A glutamate, the last of three consecutive acidic residues, marks a surface loop of the target, a DUF6894 domain-containing protein from Alphaproteobacteria. This loop, nearby strands and an acid-rich helix formed the site for a 124-residue nanobody. All structures and binding changes described here came from a computational model that assessed predicted interfaces, and none was measured.

Target sequence: MPRYYFDAYDQSDLTRDEEGIHCDLRSEIQERAIDALPDMARDALPNGPNHDFRIQVRDESDRVVFRATLTLTSEWFEGGPAR

Starting nanobody: QVQLVESGGGLVQAGGSLRLSCAASGRTSSINAMGWFRQAPGKEREFVAAIKLRSGRTYYADSVKGRFTISRDNAKNTVYLQMNSLKPEDTAVYYCAARTNYLPHFGESYEDYWGQGTQVTVSS

Predicted starting complex, target first:
Amino acid sequence: MPRYYFDAYDQSDLTRDEEGIHCDLRSEIQERAIDALPDMARDALPNGPNHDFRIQVRDESDRVVFRATLTLTSEWFEGGPAR
Amino acid sequence: QVQLVESGGGLVQAGGSLRLSCAASGRTSSINAMGWFRQAPGKEREFVAAIKLRSGRTYYADSVKGRFTISRDNAKNTVYLQMNSLKPEDTAVYYCAARTNYLPHFGESYEDYWGQGTQVTVSS
Repeated sequence: MPRYYFDAYDQSDLTRDEEGIHCDLRSEIQERAIDALPDMARDALPNGPNHDFRIQVRDESDRVVFRATLTLTSEWFEGGPAR
Repeated sequence: QVQLVESGGGLVQAGGSLRLSCAASGRTSSINAMGWFRQAPGKEREFVAAIKLRSGRTYYADSVKGRFTISRDNAKNTVYLQMNSLKPEDTAVYYCAARTNYLPHFGESYEDYWGQGTQVTVSS
């Protein structure tokens, strides 16, 4: 059964998945990867106007097979408080 | 560091119920998830249930779904495992565990802190 490794990035901060888990289906890989993103965001935000979270899935050959990214961007327009 | 203390284990007849508690103390602000593992005699320790402390999202092993419920009291840094419809197969030492990482699966090697365990014995 193939094994996949789910690396977690908070901006440039990497948590490497050293053991991985067996997954048979694309949907299982997608669901697991995406499920981690809201928790990372909940704990890290607010923290500046822009912030990226990423789960990057590797196979046993160390090739990236799936990536999920959650991105915050924010900006001010005219009419907001001056300071 | 973090210390985990389990309580609530005991002896119960099949079909009965028990509630386990796990209190966390120390540097608890970094804990992302807490959960329960169990080890029966002669078997490897296996995942039972987990809860993410911020969101409250819960996860269960297939063998306990519908019978066990994990819950949290963040004000007390405590998680609970309500075990209903207990079977002799549920007999094990139950360990509380906690982690700081966000890896999207639960396994013994991903947990940073462990309790000493509490015995649950289910008689026929």

Residues are numbered sequentially along each chain, without an antibody numbering scheme. At the start, the binder's CDR2 loop faced Asp35, Asp39 and Asp43 of the target helix, while its CDR3 loop reached from that helix to the acidic loop around target Glu19.

## Trial 1: Histidine 105

Changing histidine 105 to asparagine in CDR3 was predicted to help binding. The histidine had hydrogen bonded to target Asp17 and rested against Ile21. Asparagine preserved both interactions and also touched target Phe6. Its amide can donate a hydrogen bond to a carboxylate, and it may have fitted slightly differently between the acidic and hydrophobic neighbors. This variant became the best design so far.

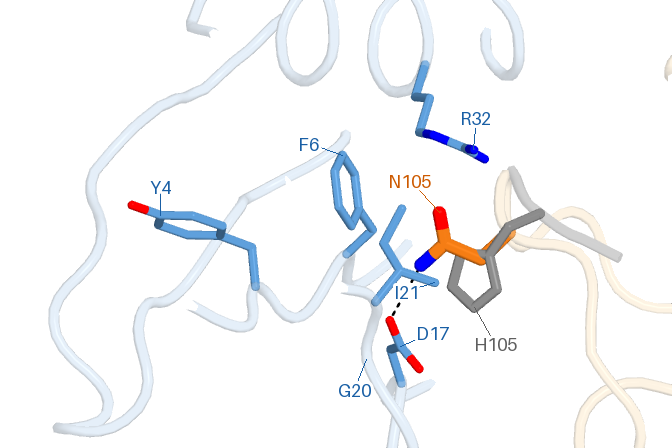
Histidine 105 (gray) to asparagine (orange), with target residues in blue, including Phe6, Asp17 and Ile21. In every panel, a dashed line is a polar contact in that particular model; the discussion ignores those that don't recur across predictions.

## Trial 2: Serine 55

With serine 55 changed to alanine, the binder was expected to bind about as well as the best design so far. Both side chains merely grazed target Asp39 from CDR2, so the serine hydroxyl apparently contributed little. Ser55 was retained.

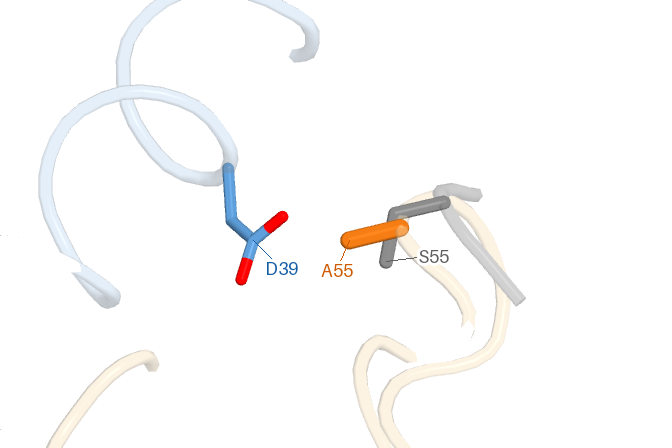
Serine 55 to alanine, beside target Asp39.

## Trial 3: Arginine 54

The variant with arginine 54 changed to glutamine was modelled as binding about as tightly as the best design so far. In CDR2, arginine had formed a salt bridge with target Asp43. Glutamine made a hydrogen bond to it instead and lay against target Arg42. Giving up a positive charge between an acid and a base plausibly removed attraction and repulsion together. Arg54 stayed.

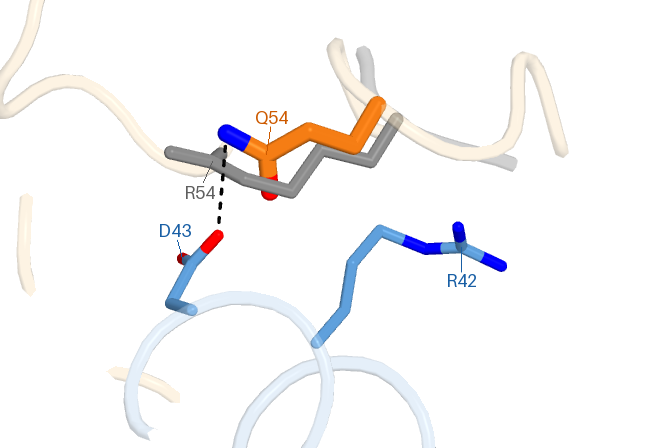
Arginine 54 to glutamine, near target Arg42 and Asp43.

## Trial 4: Positions 59, 105, 108 and 111

Changing tyrosine 59 to tryptophan, asparagine 105 to tyrosine, glutamate 108 to valine and glutamate 111 to alanine was predicted to help binding greatly. Tyr105 kept the hydrogen bond to target Asp17, added one to the Gly20 backbone, and lay against Phe6, Asp17, Gly20 and Ile21. Val108 made a backbone hydrogen bond to target Glu19, which Glu108 had only brushed. In CDR2, Trp59 gave up a hydrogen bond to target Asp35 and lightly touched Arg32. Position 111 had no lasting contact in either form.

The binder's Tyr110 also switched partners, from target Asp17 and Gly20 to the backbone of Arg16 and Glu18. Broader packing and less negative charge near an acidic site were both plausible benefits, but this trial could not separate them. All four changes were carried forward.

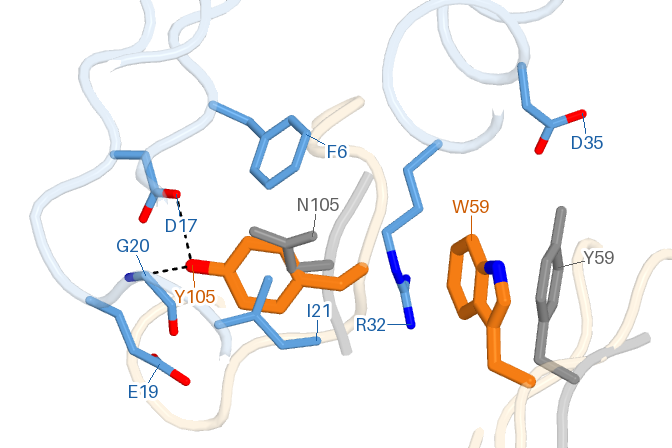
Asparagine 105 to tyrosine and tyrosine 59 to tryptophan, with target residues including Asp17, Gly20, Ile21, Arg32 and Asp35.

## Trial 5: Leucine 103

With leucine 103 changed to isoleucine, the binder was expected to bind worse than the best design so far. Both isomers sat against target Thr15 and Asp17. The binder's Tyr110, however, lost its hydrogen bond to the target Arg16 backbone and engaged Asp17 and the Glu19 backbone. Branching closer to the main chain may have disturbed CDR3, although the contacts gave no clear explanation. Leu103 was kept.

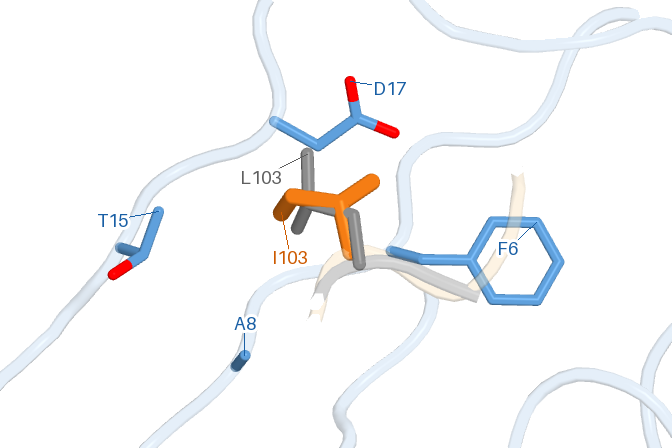
Leucine 103 to isoleucine, among target Phe6, Ala8, Thr15 and Asp17.

## Trial 6: Glycine 107

The variant with glycine 107 changed to lysine was modelled as binding far less tightly than the best design so far. Glycine had just reached target Glu19, and with lysine no reliable arrangement of the complex emerged. A positive charge might seem well suited to an acidic loop, but glycine takes little room and allows backbone angles that other residues resist. CDR3 may have needed either property, and Gly107 remained.

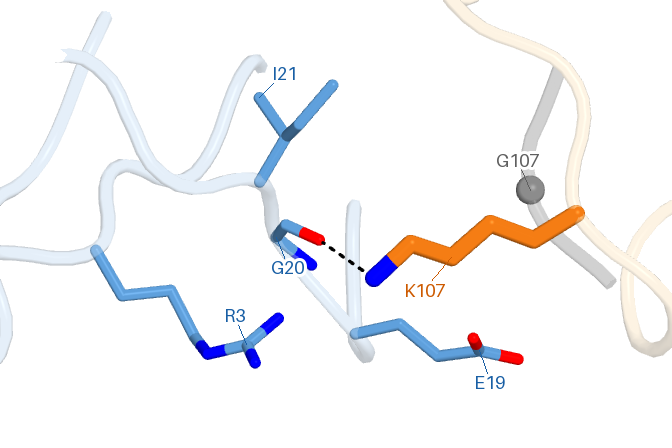
Glycine 107 to lysine, near target Arg3, Glu19, Gly20 and Ile21.

## Trial 7: Positions 59, 105, 108 and 111

Changing tryptophan 59 to tyrosine, tyrosine 105 to aspartate, valine 108 to glutamate and alanine 111 to serine was predicted to hinder binding severely. Asp105 still reached the target Gly20 backbone, but it lost the hydrogen bond to Asp17 and placed a negative charge close to both Asp17 and Glu19. Glu108 lacked valine's backbone hydrogen bond to Glu19. Tyr59 regained its bond to target Asp35, and Ser111 made no lasting contact. Charge repulsion was a likely contributor, though no change was isolated. None was adopted.

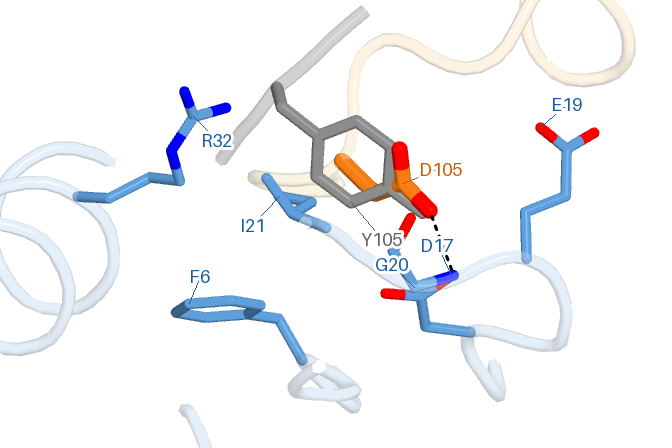
Tyrosine 105 to aspartate, with target residues including Asp17, Glu19, Gly20 and Ile21.

## Trial 8: Arginine 57

With arginine 57 changed to serine, the binder was expected to bind better than the best design so far. The arginine, in CDR2, had lain against target Asp35 and formed a salt bridge with it, whereas serine had no persistent partner. The binder's Lys52 also lost a hydrogen bond to the Asp35 backbone, and Tyr105 lost contact with target Phe6.

These losses did not explain the gain. One possibility was that ordering and desolvating a long side chain cost more than its salt bridge returned, especially with Lys52 already paired to Asp35. Ser57 joined the best design so far.

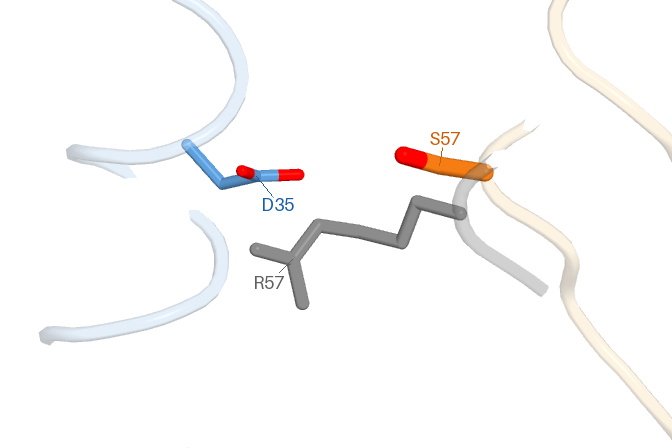
Arginine 57 to serine, beside target Asp35.

## Trial 9: Tyrosine 110

The variant with tyrosine 110 changed to asparagine was modelled as binding far less tightly than the best design so far. Tyrosine had covered target Glu19 and hydrogen bonded to the backbone of Arg16 and Glu18. Asparagine only skimmed Glu19. Although also polar, it was probably too short to reach the same backbone groups, and it had no ring to lay against the loop. Tyr110 was retained.

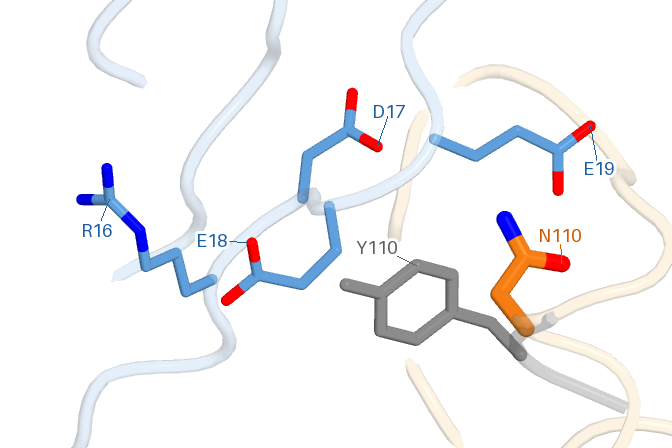
Tyrosine 110 to asparagine, along the target loop from Arg16 to Glu19.

## Trial 10: Tyrosine 105

Changing tyrosine 105 to asparagine was predicted to hinder binding greatly. Asparagine maintained the hydrogen bonds to target Asp17 and the Gly20 backbone but no longer packed against Gly20 or Ile21. The binder's Tyr110 lost its bond to the target Arg16 backbone, and new contacts from Lys52 and Ser57 to target Asp35 did not compensate.

Asparagine had been preferred to histidine in trial 1, yet here it fell well short of tyrosine. This single change suggested that the larger side chain's packing mattered in addition to its hydrogen bonds. Tyr105 stayed.

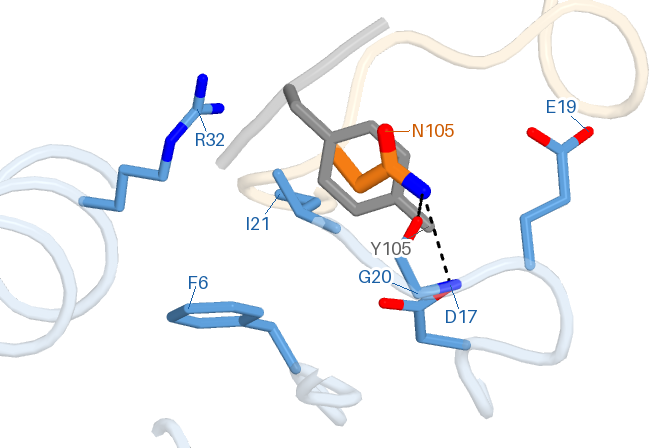
Tyrosine 105 to asparagine, with target residues including Phe6, Asp17, Gly20 and Ile21.

## Trial 11: Serine 109

With serine 109 changed to valine, the binder was expected to bind far worse than the best design so far. Serine had held target Glu19 through both backbone and side-chain hydrogen bonds. Valine preserved the backbone bond and the packing but had no hydroxyl to offer, and the binder's Leu103 lost contact with target Thr15. A small hydrogen-bond donor seemed to suit this glutamate better than a branched hydrocarbon. Ser109 was kept.

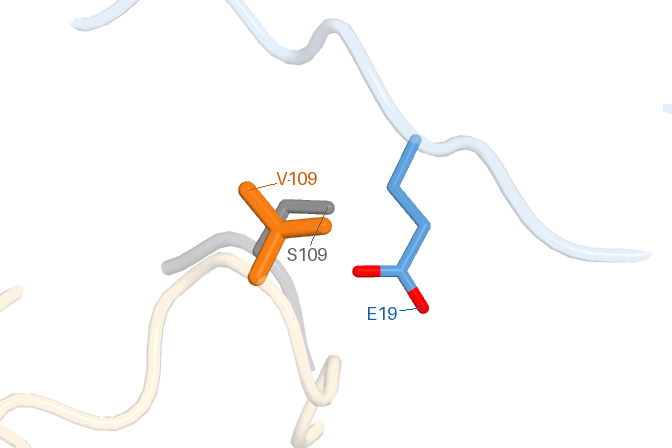
Serine 109 to valine, beside target Glu19.

## Trial 12: Positions 105, 107, 108 and 110

The variant combining tyrosine 105 to phenylalanine, glycine 107 to arginine, valine 108 to leucine and tyrosine 110 to phenylalanine was modelled as binding far less tightly than the best design so far. No dependable placement on the target was found, so new contacts could not be read. The changes removed both tyrosine hydroxyls facing the acidic loop and added bulk near target Glu19. Since replacing Gly107 alone had given a similar result, the loss could not be assigned to the hydroxyls. All four changes were discarded.

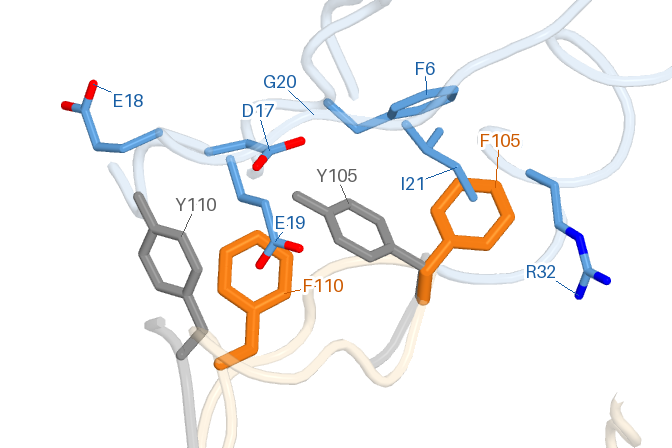
Tyrosines 105 and 110 to phenylalanine, with target residues including Asp17, Glu18, Glu19 and Gly20.

## Trial 13: Valine 108

Changing valine 108 to histidine was predicted to hinder binding severely. Both residues made the same backbone hydrogen bond to target Glu19, so the contacts did not account for the difference. A compact, branched side chain may have supported the shape of CDR3 better than a polar ring. Val108 remained.

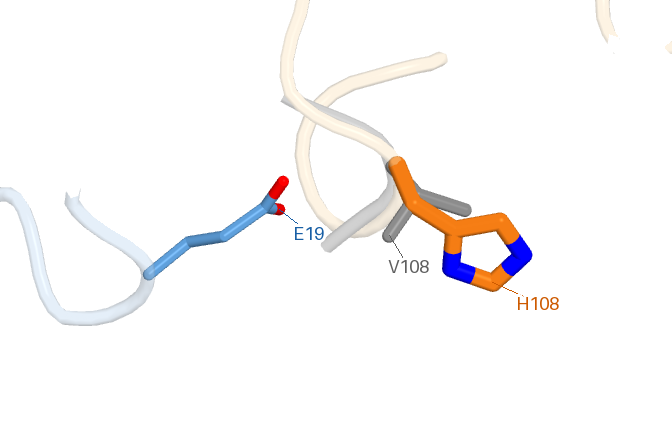
Valine 108 to histidine, beside target Glu19.

## Trial 14: Glycine 107

With glycine 107 changed to leucine, the binder was expected to bind far worse than the best design so far. In place of glycine's light contact with target Glu19, the model again found no convincing complex. Charged and hydrophobic replacements had now behaved alike, which pointed to limited space or backbone geometry more than to charge. Gly107 was retained.

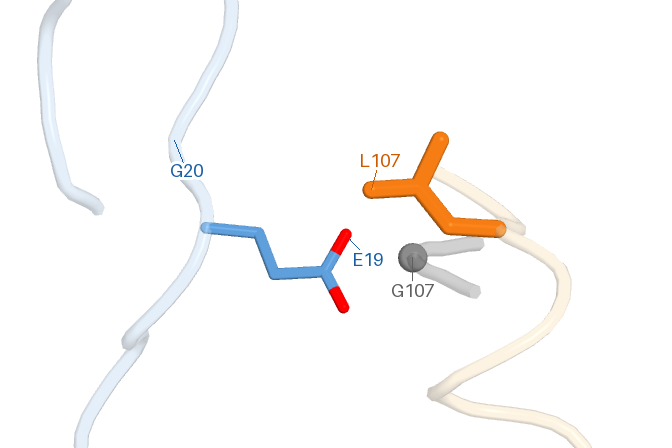
Glycine 107 to leucine, near target Glu19 and Gly20.

## Trial 15: Tyrosine 105

The variant with tyrosine 105 changed to serine was modelled as binding far less tightly than the best design so far. Serine still hydrogen bonded to target Asp17 and touched Gly20 and Ile21, but it lost the packing against Asp17 and the bond to the Gly20 backbone. The binder's Pro104 also lost its backbone hydrogen bond to target Arg32, while other contacts shifted along the helix. A hydroxyl without the ring apparently could not hold the same arrangement. Tyr105 was kept.

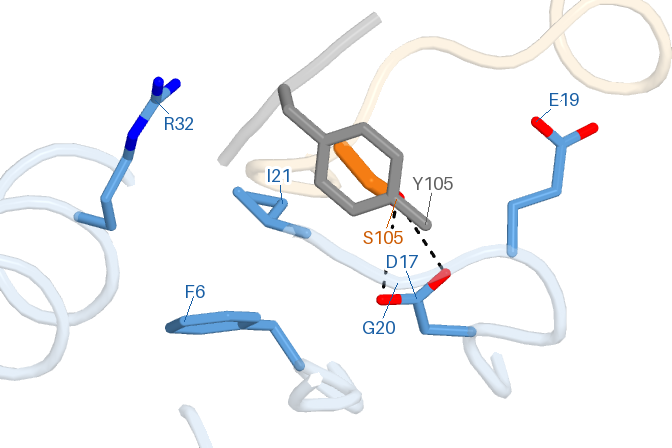
Tyrosine 105 to serine, with target residues including Asp17, Gly20, Ile21 and Arg32.

## Trial 16: Positions 59, 105, 108 and 111

Changing tryptophan 59 to tyrosine, tyrosine 105 to histidine, valine 108 to glutamate and alanine 111 to glutamate was predicted to hinder binding greatly. These changes restored the starting sequence everywhere except Ser57. His105 kept tyrosine's packing partners and its bond to target Asp17, but not the bond to the Gly20 backbone. Positions 108 and 109 both lost their backbone hydrogen bonds to target Glu19, and Glu111 found no lasting partner. Tyr59 recovered its bond to target Asp35, as did Tyr110 to Asp17. The result was consistent with trial 4, again without isolating any change, and the variant was set aside.

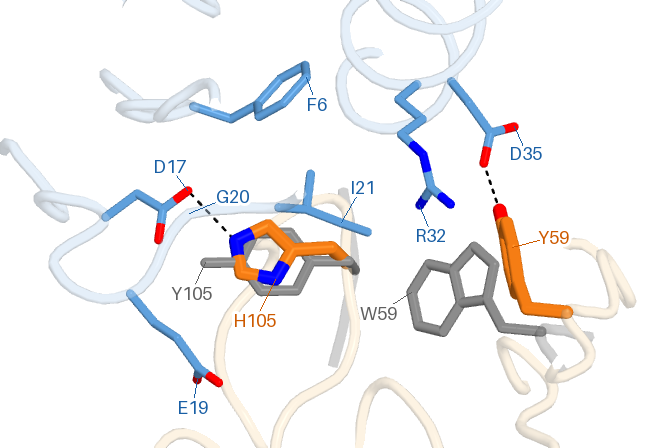
Tyrosine 105 to histidine and tryptophan 59 to tyrosine, with target residues including Asp17, Glu19, Gly20 and Asp35.

## The final design

The best design overall came from trial 8 and differed from the start at Ser57, Trp59, Tyr105, Val108 and Ala111. It was predicted to bind far better than the starting nanobody, with moderate confidence in the modelled interface.

Final sequence: QVQLVESGGGLVQAGGSLRLSCAASGRTSSINAMGWFRQAPGKEREFVAAIKLRSGSTWYADSVKGRFTISRDNAKNTVYLQMNSLKPEDTAVYYCAARTNYLPYFGVSYADYWGQGTQVTVSS

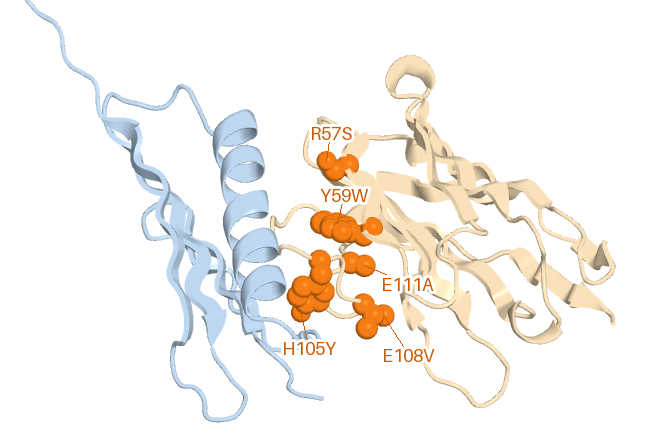
The final complex, with the target in pale blue, the binder in pale orange and the side chains that differ from the start as orange spheres.

## What the target wants from a binder

The predictions favored a CDR3 fitted closely to the target's acidic loop through uncharged side chains and backbone hydrogen bonds. Tyrosine suited position 105, where it bonded to target Asp17 and Gly20 and packed against Ile21, and position 110, where it reached the backbone of Arg16 and Glu18. Around target Glu19, the preferred residues were glycine at 107, a compact valine at 108 and a small hydroxyl-bearing serine at 109. Leucine was favored over isoleucine at 103.

Along the helix, the binder's Lys52 paired with target Asp35 and Asp39, Tyr102 engaged Asp39, Met40 and Asp43, and Pro104 met Arg32 and the strand residue Phe6. These three were never varied, so their importance was inferred from contacts alone. Positions 54 and 55 tolerated glutamine and alanine respectively, and serine was preferred to a salt-bridging arginine at 57. The separate contributions of Trp59 and Ala111 remained unknown.

The predictions argued against shrinking the tyrosines at 105 and 110, adding bulk at 107 or 108, and removing the hydroxyl at 109. Acidic side chains facing target Asp17 and Glu19 also appeared unfavorable, although they were tested only alongside other changes.